Scientist: The target is a cupin domain-containing protein from Kyrpidia, with this sequence: MEHHRFQMAEELTRRVAQGGPARVIQLSLPAGRVLDKHRVDAHLLAFVLRGRVVFEAFEPGGGPLTLGPAEMIAVGPGVPHRVESLEDAVLALVLVPPRVGEK

The starting nanobody, numbered sequentially along its chain, is: QVQLQESGGGLVQAGGSLRLSCTASGRTISTYIMGWFRQAPGKDREFVAAISYTGRPLDNAGSVKGRFTISRDNAKNTVYLQMNSLKPEDTAVYYCAALRSGYVSSESSYRYWGQGTQVTVSS

The two are predicted to dock like this:
């Protein structure tokens, strides 16, 4: 069993754990930080643990949308997205690679 | 409670410009996403523009893109809408609002609303 605590850090990303194919990353965003449009080659599950962000996925229905504690979003592989922190924020990111045979 | 008051509306000729102001009282708006909406006679209220509390524009209605600019001055507890190249179809009551949560362009995401200011654009 592994136990991890999420708490605001100076580094933008911190690898927290790996559960089989899934990676768990902490994202620490100081207030007003913008992670401009980018994409990842994995299913992205993002959970807000502290603070508030505005999240935008560049697809129909993808926002911009505010997210606070106990809220999450899921974005498919390769979908471009942007995040802006409205206050100091900590997110848990779970990255799941596409399955074999999945494009 | 946040109380919002719009000002700066009026009559203007097509092609003209107006700057709307929205001043808050009761609480600072420095921690709110702020939006502008408008309602033309006989139509539903529609989203115009929104701004983050750091001053970054978040979204614009397509019909006003390139013509309207949202901005804020947190020291004055005020949000602005600079409206350029005005058209008769911009005639509406303009409302400012403070976002609680949700989609930035959705009326239902906003908790506090001003009383509105009339903008009339003559041809």
């Amino acid at each position: 069993m592994e136990h991890h605590r999420f708490q605001m850090a100076e580094e933008l990303t911190r690898r927290v754990a790996q559960g089989g194919p899934a990676r768990v990353i902490q994202l620490s965003l100081p207030a007003g930080r913008v992670l401009d449009k980018h994409r990842v080659d994995a299913h992205l599950l993002a959970f807000v643990l502290r603070g508030r962000v505005v999240f935008e996925a560049f697809e129909p229905g993808g926002g911009p949308l505010t997210l606070g504690p106990a809220e999450m979003i899921a974005v498919g592989p390769g979908v471009p997205h942007r995040v802006e922190s409205l206050e100091d924020a900590v997110l848990a990111l779970v990255l799941v690679p596409p399955r074999v045979g999945e494009k | 409670q946040v109380q919002l008051q719009e000002s700066g509306g009026g009559l203007v000729q097509a092609g003209g410009s107006l700057r709307l102001s929205c001043t808050a009282s009761g609480r600072t708006i420095s921690t709110y996403i702020m939006g502008w909406f408008r309602q033309a006679p006989g139509k539903d209220r529609e989203f115009v523009a929104a701004i983050s509390y750091t001053g970054r524009p978040l979204d614009n209605a397509g019909s006003v893109k390139g013509r309207f600019t949202i901005s804020r001055d947190n020291a004055k507890n005020t949000v602005y809408l600079q409206m350029n190249s005005l058209k008769p179809e911009d005639t509406a009551v303009y409302y400012c609002a403070a976002l609680r949560s949700g989609y930035v362009s959705s009326e239902s995401s906003y908790r506090y609303w001003g009383q509105g200011t009339q903008v009339t654009v003559s041809s």

Colleague: All the structures and effects here are model predictions, untested by experiment.

Scientist: With the starting nanobody as the reference, what does G102->R do?

Colleague: It is predicted to diminish binding sharply. The nanobody's G102, in CDR3, uses its backbone to hydrogen-bond with target T66, including that residue's backbone. With arginine, the model finds no reliable binding arrangement. Such a close approach between chains may leave little room for a side chain.

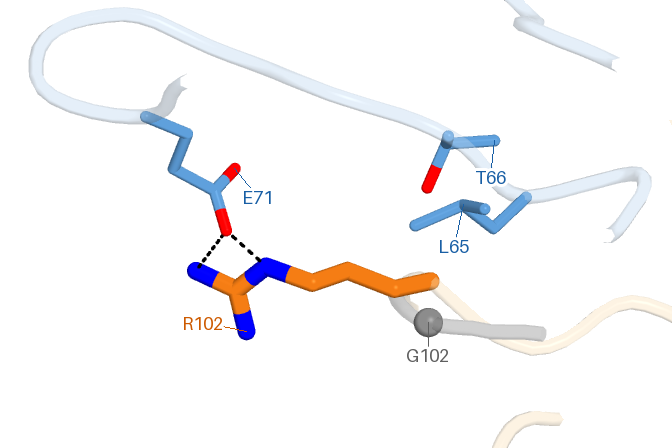
G102->R near target L65, T66 and E71, with the old residue in gray, the new one in orange and target residues in blue. Here and below, any dashes link polar atoms that lie close in one sampled model; the text counts only contacts that most of the models share.

Scientist: What about L99->F/S101->A, also in CDR3?

Colleague: Predicted binding diminishes greatly, and the mutant's placement becomes uncertain. In the reference, L99 only grazes target R52 and T66, and S101 brushes T66. Those faint contacts don't explain such a loss. The loop's shape may depend on these residues, but the two swaps can't be separated.

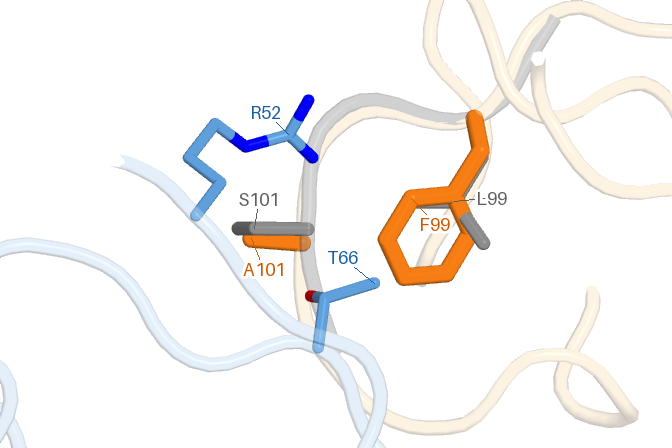
L99->F/S101->A overlaid on the reference pose, beside target R52 and T66.

Scientist: How does Y53->D fare in CDR2?

Colleague: This swap is expected to diminish binding severely. The nanobody's Y53 rests against target L86 and hydrogen-bonds to its backbone, whereas the aspartate mutant has no dependable fit. A short, charged side chain is probably a poor partner for a greasy leucine.

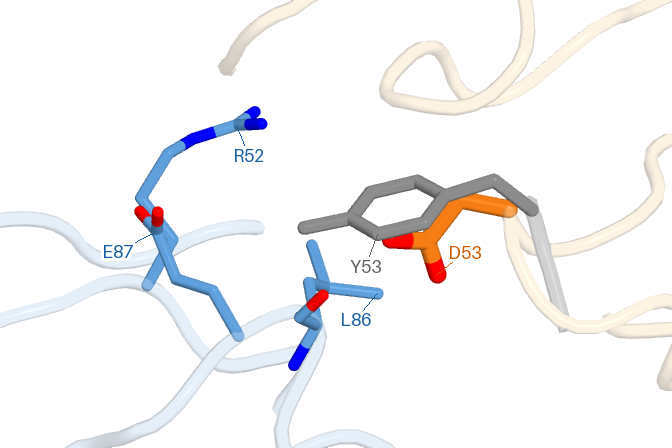
Y53->D overlaid on the reference pose, with target R52, L86 and E87.

Scientist: And L58->T, further along that loop?

Colleague: A large drop in binding is predicted, with no convincing docked structure. The nanobody's L58 makes only glancing contact with target V54, P64 and E84. Threonine is shorter and more polar, so it may cover the nonpolar valine and proline even less well.

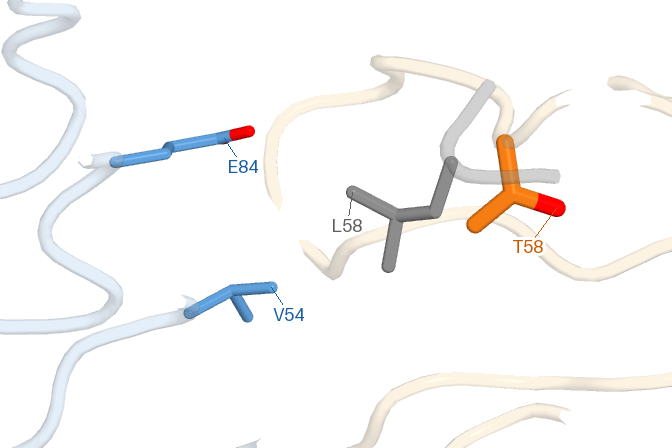
L58->T overlaid on the reference pose, near target V54 and E84.

Scientist: What happens with G102->F?

Colleague: Phenylalanine is predicted to diminish binding drastically. Glycine's backbone bonds to target T66 give way to a complex the model cannot place with confidence. Since a charged and an aromatic side chain both do this, I suspect bulk, or the loss of glycine's backbone freedom.

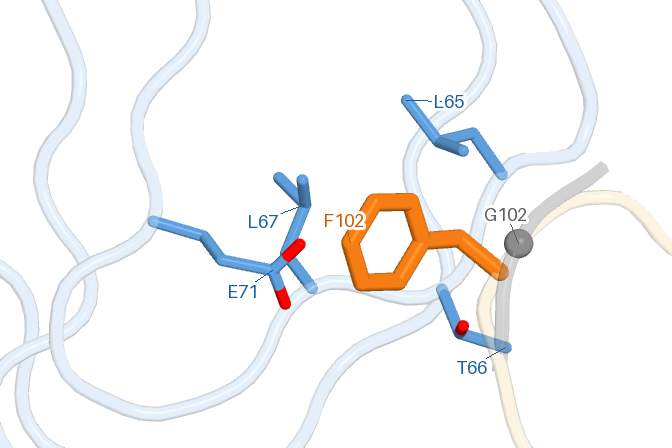
G102->F overlaid on the reference pose, with target L65, T66, L67 and E71.

Scientist: What does L58->W do?

Colleague: It is predicted to boost binding, and this mutant becomes the reference. Where leucine only skimmed the surface, tryptophan lies against target E56 and P64 and hydrogen-bonds to E56. Its broad ring and NH donor seem suited to a patch that mixes nonpolar surface with an acid. Elsewhere, the nanobody's I33 gains contact with target V54, while its T54 meets target V34 and adds a backbone hydrogen bond to E84.

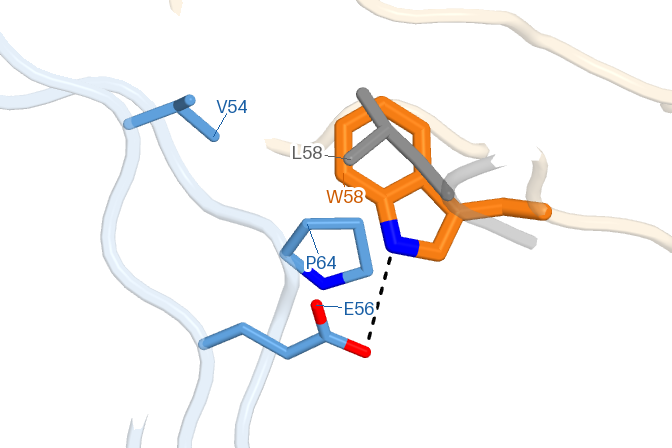
L58->W with the earlier binder overlaid on the new pose, beside target V54, E56 and P64.

Scientist: Starting from the W58 reference, what about S52->A?

Colleague: The model expects it to diminish binding. The nanobody's S52 hydrogen-bonds to target E84, while alanine, lacking the hydroxyl, keeps no consistent contact. The contacts that I33 and T54 just gained in the nanobody also disappear, suggesting that this small serine helps seat its neighbours.

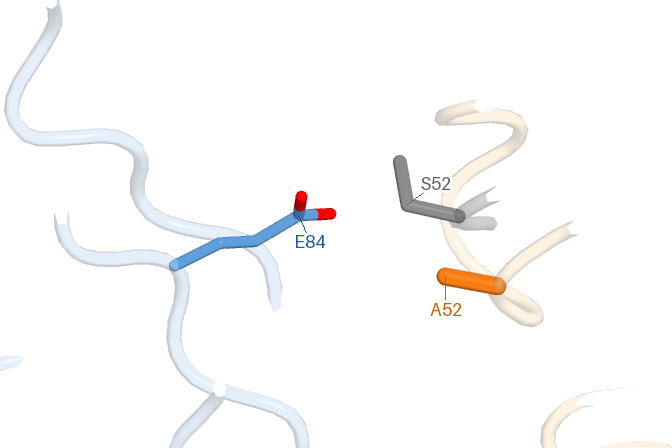
S52->A beside target E84.

Scientist: How does Y103->M in CDR3 compare?

Colleague: Binding is predicted to diminish. Tyrosine and methionine both sit against target G63 and L65, so the contacts alone don't account for it. A flat, rigid ring may cover that spot better than a flexible chain.

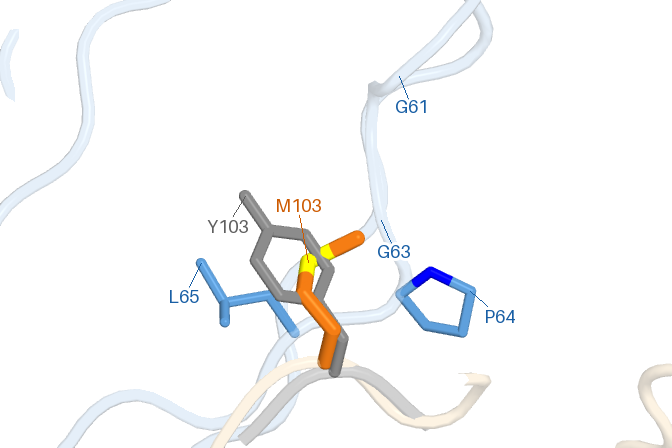
Y103->M with target G61, G63, P64 and L65.

Scientist: And Y53->H/G102->F?

Colleague: Together they are predicted to diminish binding heavily, leaving no trustworthy complex. In this reference, Y53 touches target G32 and L86 and hydrogen-bonds to the backbone of S85, while G102 bonds to target T66. G102->F alone was already very damaging in the starting design, so we learn little about histidine.

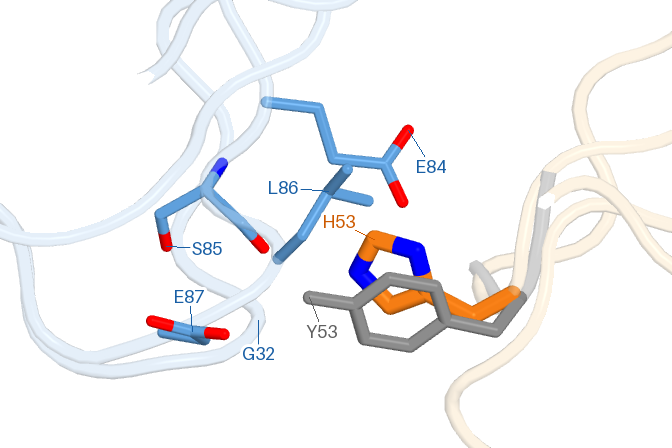
Y53->H overlaid on the reference pose, with target G32, E84, S85, L86 and E87.

Scientist: What is the outcome for L99->A/S101->K?

Colleague: Computed binding diminishes steeply, and the docking becomes unreliable. The nanobody's L99 and S101 only brush target T66, with S101 also grazing target R52. Lysine could be repelled by that arginine, or alanine could leave the loop poorly supported, but neither swap is isolated.

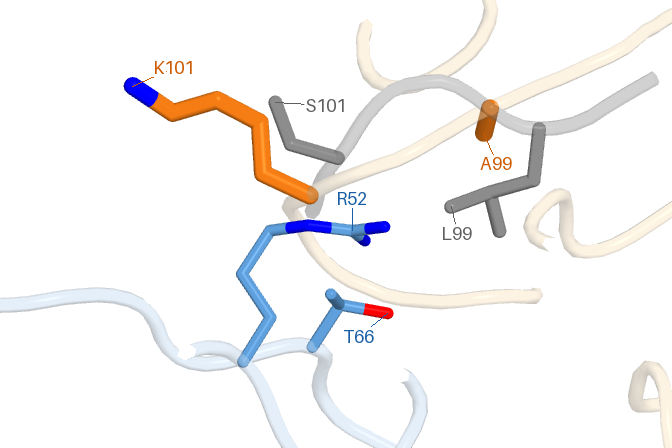
L99->A/S101->K near target R52 and T66.

Scientist: Back in CDR2, what does R56->Y do?

Colleague: It is predicted to boost binding, so Y56 joins W58 in the reference. The nanobody's R56 forms a salt bridge with target E56, but also presses against target R82, another positive charge. Tyrosine gives up the bridge and keeps the R82 contact without the repulsion. Aromatic rings often pair well with arginine, and here that apparently outweighs the lost bridge.

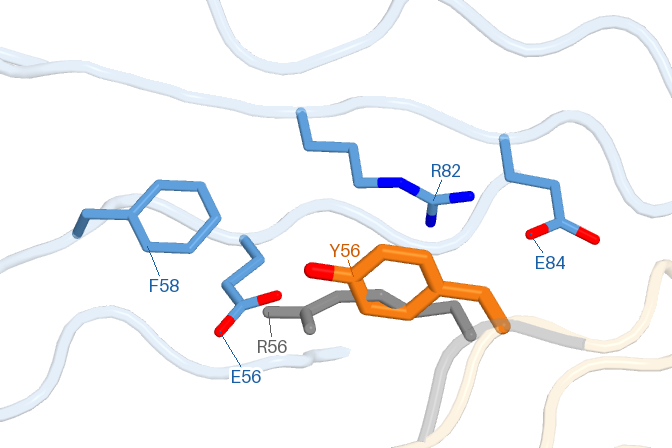
R56->Y among target E56, F58, R82 and E84.

Scientist: From there, how does Y56->S/G102->R perform?

Colleague: The pair is expected to diminish binding greatly. The reference has Y56 against target R82 and G102 bonded to target T66, but the mutant has no credible placement. Given the earlier result for G102->R, this pair can't tell us what serine contributes.

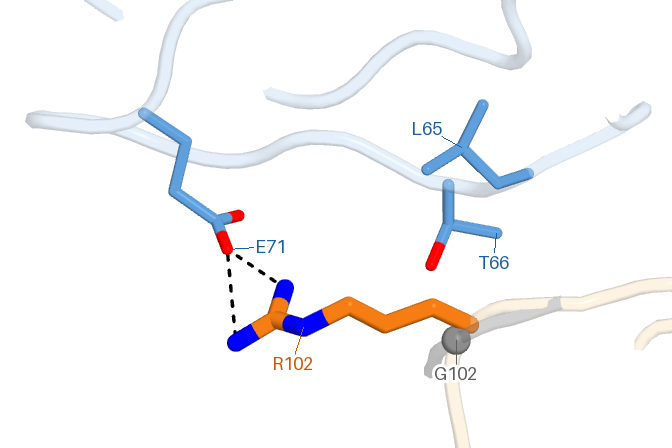
G102->R beside target L65, T66 and E71.

Scientist: Then what about Y56->S alone?

Colleague: Even alone, it is predicted to diminish binding sharply, again with an uncertain complex. Serine is neutral and has a hydroxyl, like tyrosine, but is probably too short to cover target R82. Avoiding the positive charge seems to be only part of tyrosine's advantage, with the ring supplying useful contact.

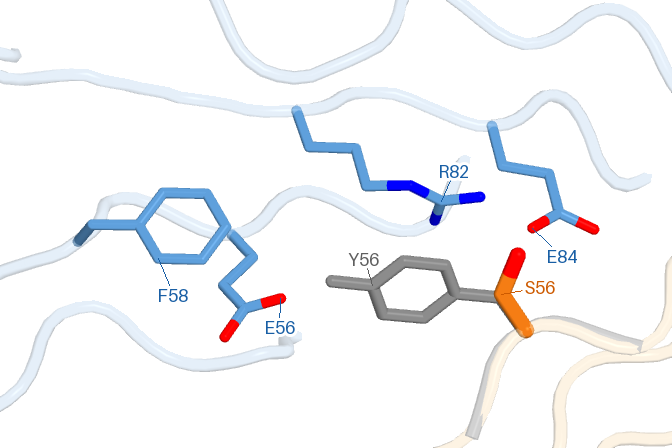
Y56->S overlaid on the reference pose, with target E56, F58, R82 and E84.

Scientist: What does Y53->D do now that W58 and Y56 are present?

Colleague: Once more, predicted binding diminishes severely. Here the nanobody's Y53 contacts target G32, S85 and L86 and hydrogen-bonds to the backbones of G32 and S85. With aspartate, the model settles on no clear arrangement. Negative charge may be unwelcome beside target L86 and the nearby acids E84 and E87.

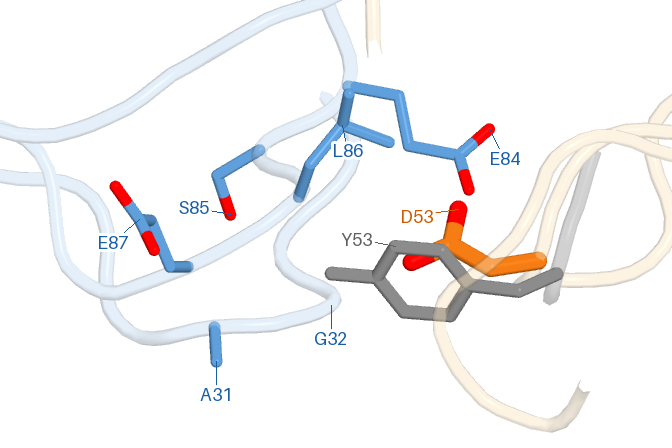
Y53->D overlaid on the reference pose, with target G32, E84, S85, L86 and E87.

Scientist: And W58->F?

Colleague: That is predicted to diminish binding by a wide margin. Both rings lie against target V54 and P64, but phenylalanine cannot make tryptophan's hydrogen bond to target E56. That bond, perhaps along with the larger ring, appears central to this position.

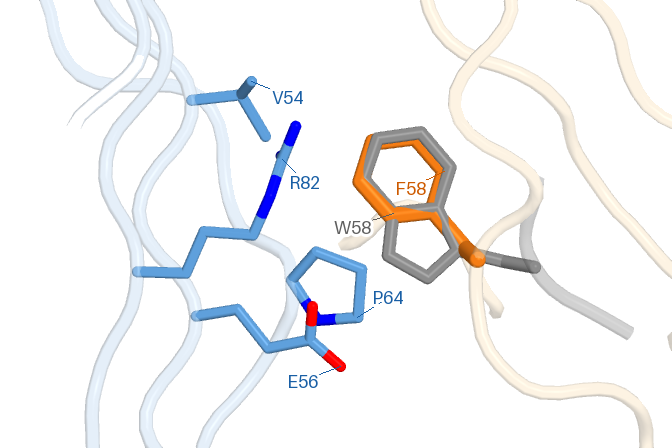
W58->F with target V54, E56, P64 and R82.

Scientist: What comes of Y53->P/D59->S in CDR2?

Colleague: The prediction is a boost in binding, and both swaps enter the reference. Proline keeps the contact with target L86 but gives up tyrosine's interactions with target G32 and S85. Neither aspartate nor serine at nanobody position 59 touches the target consistently, so the contacts don't explain the gain. Proline might stiffen the loop, or losing the aspartate might help, but neither swap can take sole credit. Tyrosine's hydrogen bonds do seem dispensable in this combination.

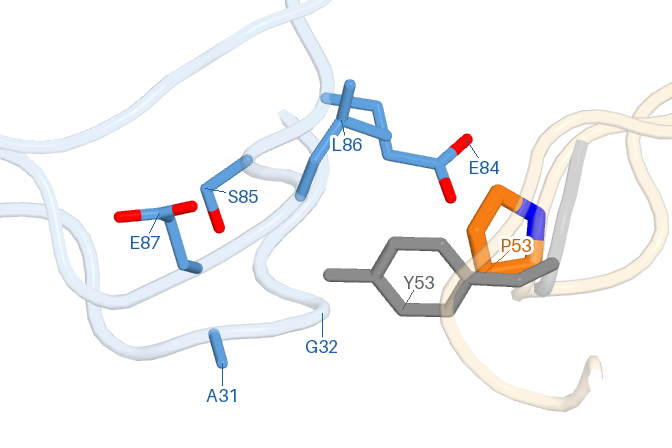
Y53->P with target G32, E84, S85, L86 and E87.

Scientist: How does L99->E fare against that reference?

Colleague: It is expected to diminish binding, so leucine stays. L99 only skims target R52 and T66, whereas glutamate contacts T66 and hydrogen-bonds to it. However, the nanobody's G102 loses a backbone hydrogen bond to that same threonine. The new bond may come at the expense of a more useful one.

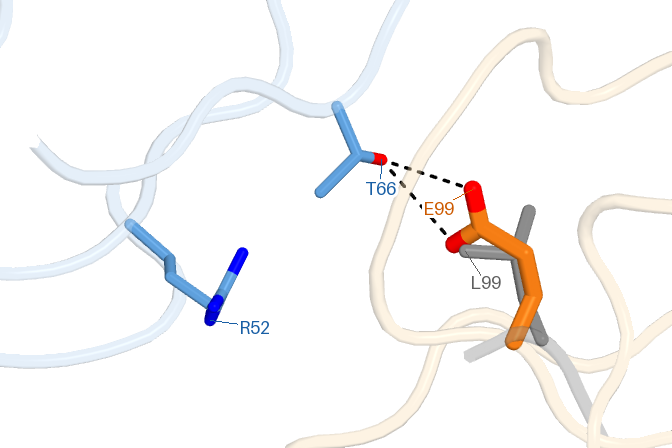
L99->E near target R52 and T66.

Scientist: Which design comes out best overall?

Colleague: The one carrying Y53->P/R56->Y/L58->W/D59->S, all in CDR2. It has a confidently modelled interface and is predicted to bind far better than the starting nanobody. Its sequence is: QVQLQESGGGLVQAGGSLRLSCTASGRTISTYIMGWFRQAPGKDREFVAAISPTGYPWSNAGSVKGRFTISRDNAKNTVYLQMNSLKPEDTAVYYCAALRSGYVSSESSYRYWGQGTQVTVSS

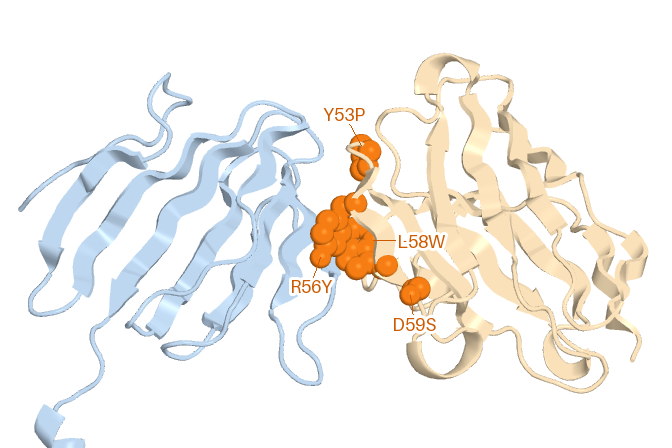
The whole final complex, with the target in pale blue, the nanobody in pale orange and the side chains that differ from the start as orange spheres.

Scientist: So what does this target want from a binder?

Colleague: In the nanobody's CDR2, the predictions favor tryptophan at 58, covering target V54 and P64 while bonding to E56, and tyrosine at 56 against target R82. Small hydroxyl side chains at nanobody positions 52 and 54 supply hydrogen bonds to target E84. Target L86 takes nonpolar contact from the nanobody's I33 and P53, the latter favored together with S59.

CDR3 attaches largely through its backbone, with R100, G102 and V104 bonding to target R52, T66 and P64, respectively. The predictions favor keeping glycine at 102, tyrosine at 103 against target G63 and L65, and the L99 and S101 pair. In the nanobody, they argue against bulk at 102, aspartate at 53, glutamate at 99, losing the hydroxyl at 52, arginine or serine in place of Y56, and shrinking W58.